Scientist: This site on the Bdellovibrio asymmetrical bis(5'-nucleosyl)-tetraphosphatase mixes exposed tyrosines and greasy patches with charges of both signs. How does a 68-residue helical minibinder cover the former while pairing up the latter?

The target sequence is: MKSNVLSAGVIPFLNEKPLRFLLLRSYNYWDFPKGEVEEGEDPFLAAQRELKEETGLEPYKFPFKKEFIETEPYGKGKVARYYIAEMNTDKVVLGINEELGRPEHQQYKWMTYEEALEVTVPRLQRVLKWVNAKLS

The starting binder is: IEAFFEELRRAAAGGEHPEEARRLLEMAEEVRRDVPPDRLPRFIIRKLMDAMEGPAYRIFSRAVELLN

The predicted pose of the binder on its target:
């Protein structure tokens, strides 16, 4: 059996009307903050570590605790797992990639559900639909 | 590197998943403009693997291997 590489991330939201979700842009690709789960690391803690590293944010609360969605395998057998977290600030500081000496993401944006659907790939649109249903 | 771009252009022109290939080609071209040449293969591989849909890797694995 082939093992998949697991990435873990957080879907950060602001409890506003309408709800806003944080997305990050790397070139023409928008995604939530996420990264590879390290050997022996709890995926839930990995998701929070990556959120902090990439955006400077820490979760205010997890309205659904450790409940998550996983993507189908993609790329060379990757799987992305996302937890939902409420934020109490919209302030983002994009993390620096040490190899480049600058942020690897070129942009961040707090998007409505509809805005996020328009810019994300189908794999992430499924994630967004799940989150929207959970928060509705 | 040039062989990788040639293969991806072929896929975009009429391969099995031409729209996916075009999207990935656009991304790879942006990475090429943004990243120093000595780091380019590593960054392209990482970005494409993260952005690629479904089992498209099977189709693009040869192009990716040309970066190694």
């Amino acid at each position: 059996m082939k093992s998949n590489v697991l990435s873990a991330g957080v879907i950060p939201f602001l409890n506003e009307k309408p709800l806003r979700f944080l997305l990050l842009r790397s070139y023409n690709y928008w995604d939530f903050p996420k990264g590879e789960v390290e050997e022996g690391e709890d995926p839930f803690l990995a998701a929070q570590r990556e959120l902090k590293e990439e955006t400077g944010l820490e979760p205010y609360k997890f309205p659904f605790k450790k409940e998550f969605i996983e993507t189908e395998p993609y790329g060379k057998g990757k799987v992305a797992r996302y937890y939902i977290a409420e934020m109490n600030t919209d302030k983002v500081v994009l993390g620096i990639n040490e190899e480049l000496g600058r942020p690897e993401h070129q942009q961040y944006k707090w998007m409505t559900y509809e805005e996020a659907l328009e810019v994300t790939v189908p794999r992430l649109q499924r994630v967004l639909k799940w989150v929207n249903a959970k928060l509705s | 590197i040039e062989a990788f771009f040639e293969e991806l252009r072929r896929a975009a022109a009429g391969g099995e998943h031409p729209e996916e290939a075009r999207r990935l080609l656009e991304m790879a071209e942006e990475v090429r403009r943004d990243v120093p040449p000595d780091r380019l293969p590593r960054f392209i591989i990482r970005k494409l693997m993260d952005a690629m849909e479904g089992p498209a890797y099977r189709i693009f694995s040869r192009a990716v291997e040309l970066l190694n």

Colleague: We can only say what the predictions favor, since every structure and binding outcome here is computed rather than measured.

Scientist: The starting binder is our running best. How does arginine in place of its Lys47 alter recognition of the target?

Colleague: Predicted recognition worsens sharply. Lys47, in the binder's third helix, hydrogen-bonds to target Ser26, leans on Tyr27 and forms a salt bridge with Glu104. With arginine, no reliable binding arrangement emerges. The charge is the same, so perhaps the broader tip fits poorly in this particular pose.

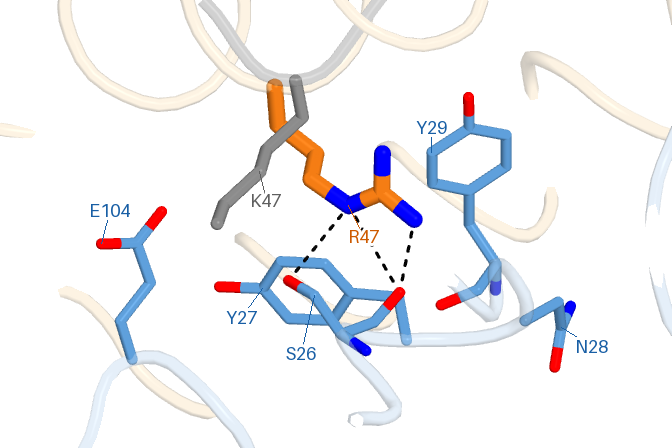
Arginine in place of Lys47 near target Ser26, Tyr27 and Glu104, with the old side chain gray, the new one orange and target residues blue. In every panel, a dashed line is a polar contact in that particular model; the text follows the consensus of the predictions, so the two can differ.

Scientist: Leucine in place of Phe43, one turn earlier: good idea or bad idea?

Colleague: Bad idea; predicted binding drops. Phenylalanine rests against target Glu99 and Leu100, whereas leucine only grazes Tyr27 and Leu100. Binder Arg46 gains a salt bridge to Glu99, but that apparently cannot replace the ring's broad surface.

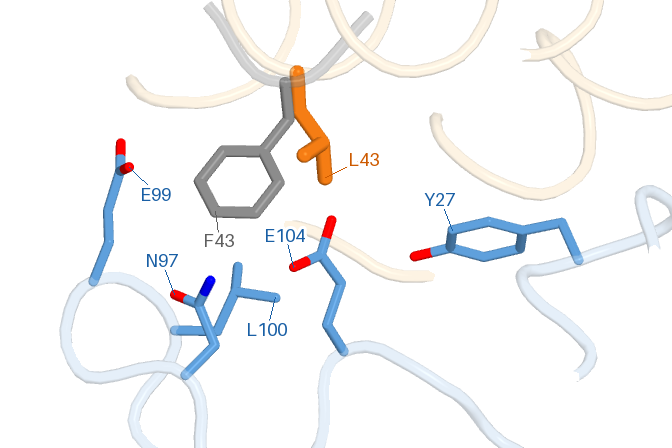
Leucine in place of Phe43, with target Tyr27, Glu99 and Leu100.

Scientist: Does the design with serine in place of Asp50, further along that helix, outperform the running best?

Colleague: No, it is predicted to underperform. Serine keeps the backbone hydrogen bonds to target Tyr29 and Arg123 but loses the salt bridges to Lys34 and Lys78. Those seem worth more than relief from the like charge of nearby target Asp31.

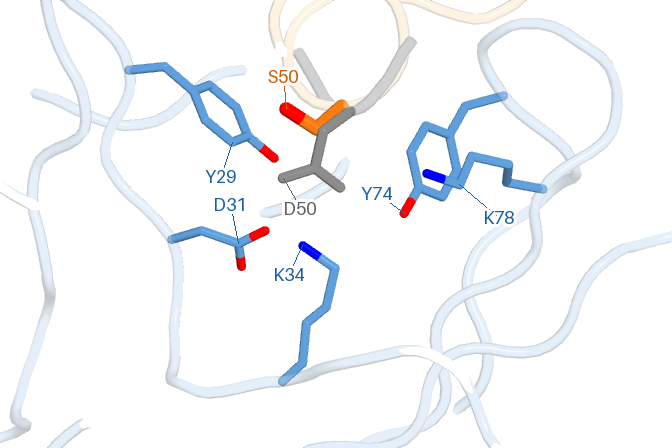
Serine in place of Asp50, with target Tyr29, Asp31, Lys34 and Lys78.

Scientist: What verdict would you give glutamate in place of Arg39, early in the third helix?

Colleague: Strongly unfavorable; predicted binding goes down. Arginine lies against target Glu99 and hydrogen-bonds to its backbone. The variant finds no convincing pose, plausibly because it sets one acid beside another.

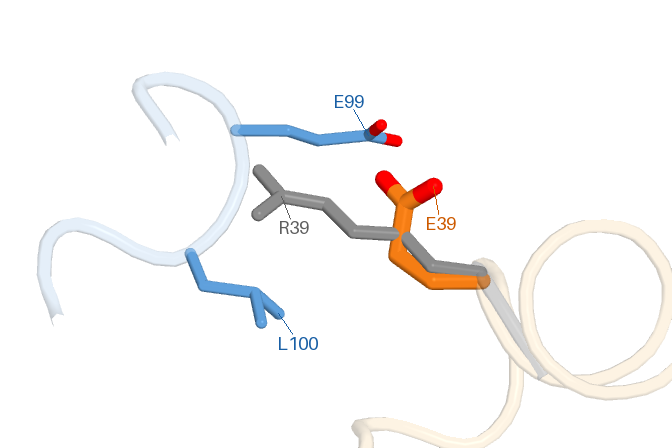
Glutamate in place of Arg39, overlaid on the earlier pose beside target Glu99 and Leu100.

Scientist: Would swapping to the design with tryptophan in place of Asp50 improve our hit?

Colleague: No, it is a large predicted setback, and the model cannot place the binder with confidence. Like serine, tryptophan has no charge to offer the target's two lysines, and its bulk probably adds crowding.

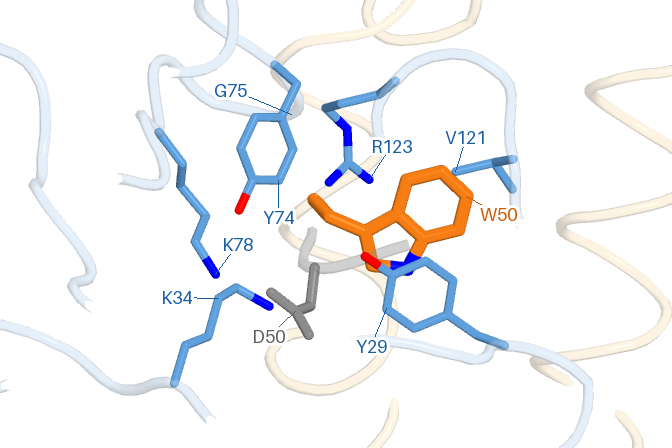
Tryptophan in place of Asp50, overlaid on the earlier pose near target Tyr29, Lys34 and Lys78.

Scientist: Does proline in place of Asp34, in the second helix, hurt binding?

Colleague: Yes, badly, in the prediction. Aspartate touches and hydrogen-bonds to target Tyr27, and holds Arg102 through a salt bridge and a backbone hydrogen bond. Proline yields no dependable pose. It lacks the carboxylate and may also distort the helix.

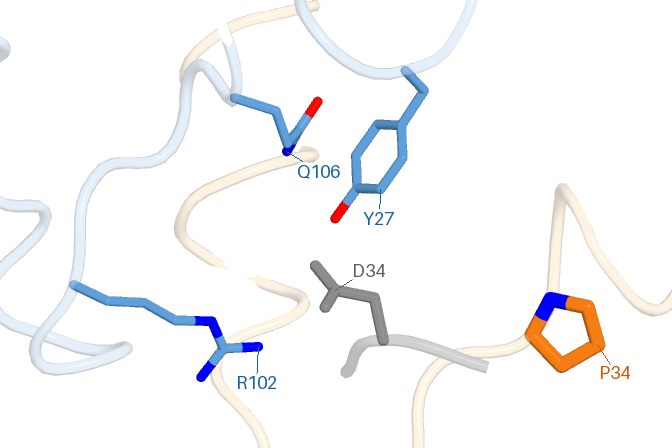
Proline in place of Asp34, overlaid on the earlier pose near target Tyr27 and Arg102.

Scientist: How does phenylalanine in place of Pro41, in the third helix, alter recognition?

Colleague: Predicted recognition improves greatly, making this the running best. Neither residue makes steady contact with the target, but the pose shifts. Binder Ile44 now meets target Leu100, Leu48 meets Tyr27, and Met27 meets Asn28. In exchange, binder Arg23 loses its hydrogen bond to Asn28, and Arg39 and Arg42 lose their polar links to Glu99. My inference is that removing proline, or adding the ring, reshapes the helix so that its hydrophobic face sits better.

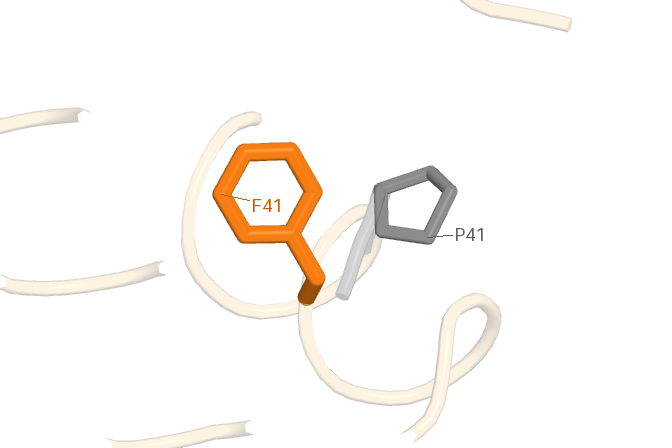
Phenylalanine in place of Pro41, with the old binder overlaid on the new pose and no target residue close enough to draw.

Scientist: Building on Phe41, then, is tyrosine in place of Asp34 a good idea or a bad one?

Colleague: A bad one; predicted binding falls steeply. Tyrosine makes only a backbone hydrogen bond to target Arg102, giving up the salt bridge and the contacts with Tyr27. Together with proline, it suggests this spot suits a short acid.

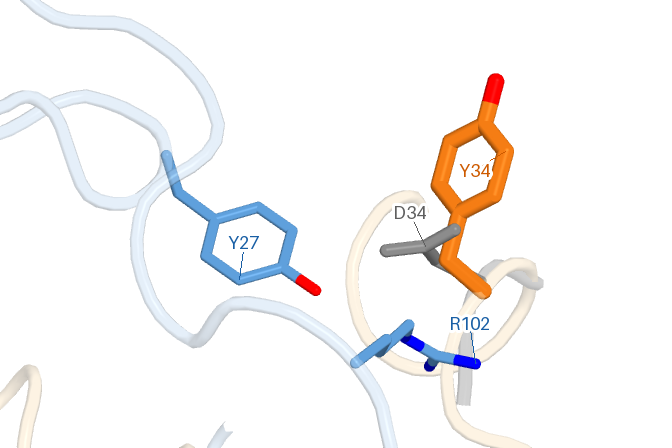
Tyrosine in place of Asp34, with target Tyr27 and Arg102.

Scientist: Does the design with serine in place of Val31, also in the second helix, outperform the running best?

Colleague: No, it is predicted to underperform by a wide margin. Both residues touch target Tyr27, but with serine, binder Asp34 no longer rests against that ring. Valine's branched, nonpolar side chain probably makes a better seat for it.

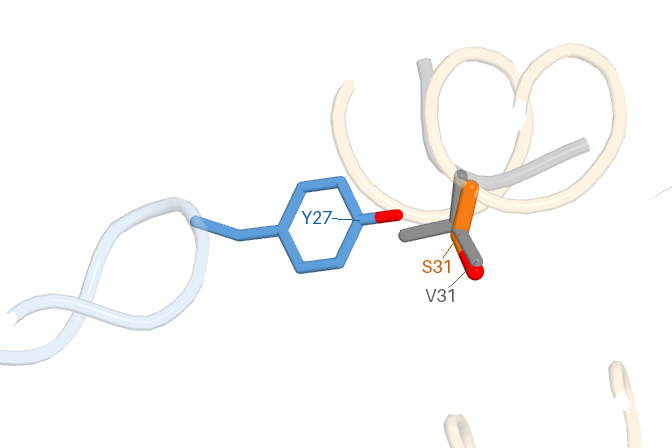
Serine in place of Val31, beside target Tyr27.

Scientist: What is your verdict on phenylalanine in place of Ala51, late in the third helix?

Colleague: Very unfavorable for predicted binding. Alanine sits against target Tyr29 and makes a backbone hydrogen bond to Arg123. Phenylalanine touches Tyr29 and Ser26 but loses that bond, and the pose moves. Binder Arg23 picks up Asn28 and Tyr29, while the contacts that arrived with Phe41 disappear. The ring seems to wedge the surfaces apart.

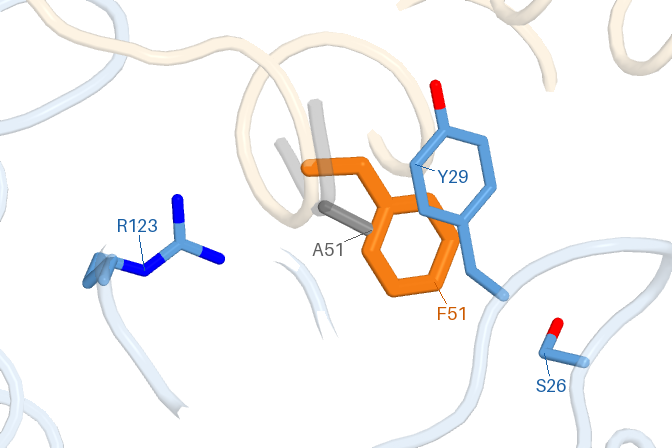
Phenylalanine in place of Ala51, with target Ser26, Tyr29 and Arg123.

Scientist: Would swapping to methionine in place of Glu30, in the second helix, improve our hit?

Colleague: No, the model gives a major setback. Methionine keeps glutamate's contact with target Tyr27 and adds one with Asn28, so the contacts don't explain the loss.

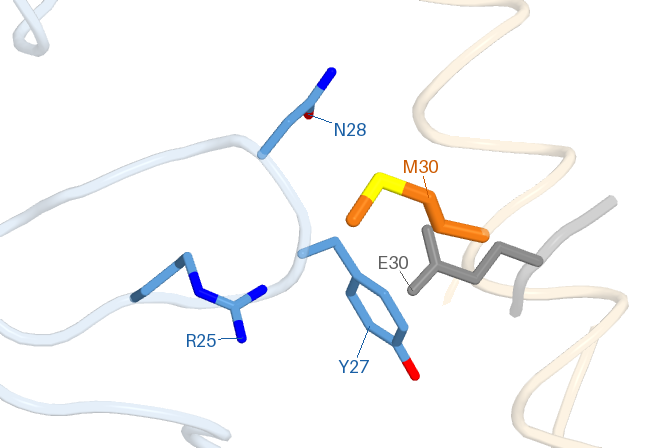
Methionine in place of Glu30, with target Arg25, Tyr27 and Asn28.

Scientist: Does methionine in place of Glu53, in the loop after the third helix, hurt binding?

Colleague: Yes, predicted binding suffers severely. Glutamate nestles against target Pro122 and Arg123, hydrogen-bonds to the Arg123 backbone, and forms salt bridges with Arg123 and Arg126. Methionine gives no trustworthy pose, suggesting that similar length cannot stand in for charge.

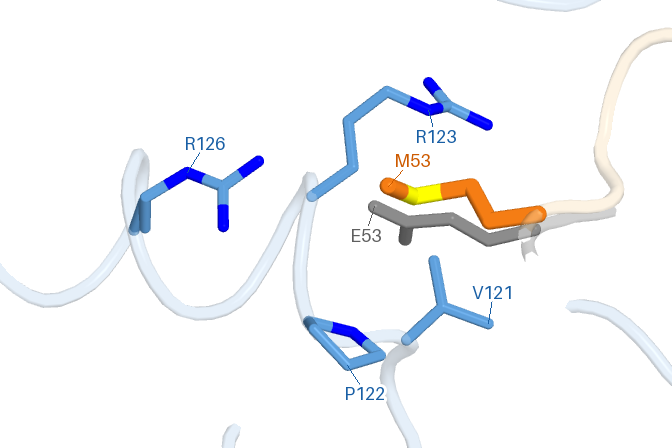
Methionine in place of Glu53, with target Pro122, Arg123 and Arg126.

Scientist: And how does serine in place of Glu53 alter recognition?

Colleague: Predicted recognition is much worse. Serine merely brushes target Tyr74, Gly75 and Arg123, and the binder shifts. Its Arg23, Arg42 and Phe43 gain contacts, but Met27 and Leu48 leave target Tyr27, and Ile44 leaves Leu100. The glutamate appears to help hold the whole pose.

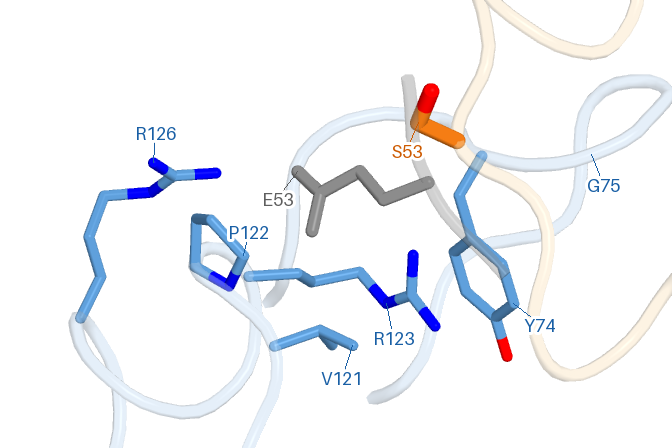
Serine in place of Glu53, with target Tyr74, Gly75, Arg123 and Arg126.

Scientist: Aspartate in place of Glu65, in the fourth helix: good idea or bad?

Colleague: Bad; expected binding drops a long way. Neither residue steadily touches the target, yet the pose changes. Binder Arg23, Arg39 and Arg42 regain contacts, while Ile44, Leu48 and Asp50 stop resting against target Leu100, Tyr27 and Lys78, respectively. Aspartate suits helices less well than glutamate, which may matter, but no direct contact accounts for this.

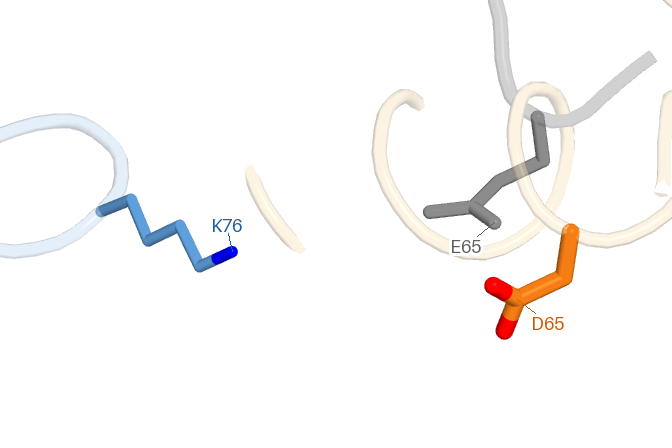
Aspartate in place of Glu65, with target Lys76.

Scientist: Does the design with tyrosine in place of Glu53 outperform the running best?

Colleague: No, it falls far short in the prediction. Tyrosine makes no lasting target contact, and binder Asp50 loses its snug fit against Lys78, although Arg23 regains its bond to Asn28. Greasy, small polar and aromatic replacements all fare poorly, which points to the carboxylate.

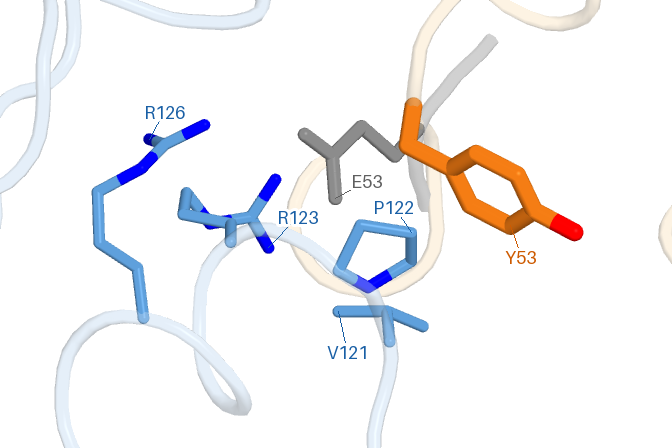
Tyrosine in place of Glu53, with target Pro122, Arg123 and Arg126.

Scientist: What verdict would you give arginine in place of Lys47, now with Phe41 present?

Colleague: Favorable; predicted binding goes up, and this becomes the running best. In this pose, lysine contacts only target Glu104. Arginine keeps that salt bridge, though less closely packed, and binder Phe43 gains contact with Leu100. The same edit fares badly in the starting binder, where lysine also engages Ser26 and Tyr27, so the shifted pose may leave arginine more room.

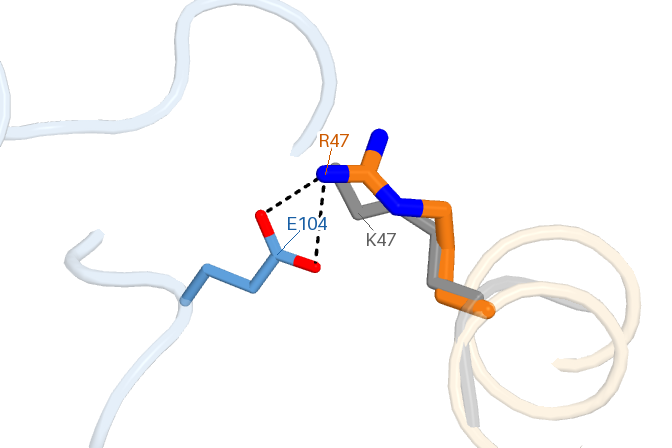
Arginine in place of Lys47 in the Phe41 design, beside target Glu104.

Scientist: Which design is best overall?

Colleague: The one carrying Phe41 and Arg47. It is predicted to bind far better than the start, with a confidently modelled interface.

Its sequence is: IEAFFEELRRAAAGGEHPEEARRLLEMAEEVRRDVPPDRLFRFIIRRLMDAMEGPAYRIFSRAVELLN

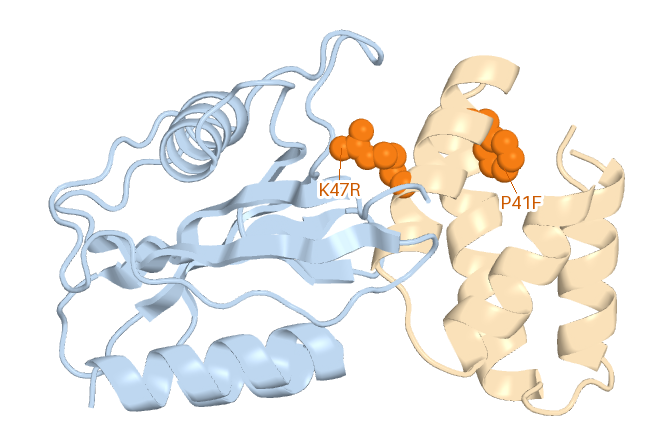
The final complex, with the target pale blue, the binder pale orange and the changed side chains, Phe41 and Arg47, as orange spheres.

Scientist: So what does this target want from a binder?

Colleague: The predictions favor a hydrophobic face bordered by matched charges. Binder Met27, Val31, Ile44 and Leu48 surround target Tyr27, helped by Glu30 and the hydrogen-bonding Asp34. Binder Leu40, Ile44 and the Phe43 ring cover target Leu100, and a small Ala51 fits against Tyr29. Acids are favored at binder position 50, facing target Lys78, and at 53, facing Arg123 and Arg126. A base at 47 pairs with target Glu104, with arginine preferred only alongside Phe41.

They disfavor replacing the acids at binder positions 30, 34, 50 and 53 with the neutral residues tried, adding bulk at 51, trimming 31 or 43, and, in the starting pose, putting an acid at 39. Residues off the interface matter too: the predictions prefer phenylalanine to proline at 41 and glutamate to aspartate at 65, apparently because they influence how the hydrophobic face meets the target.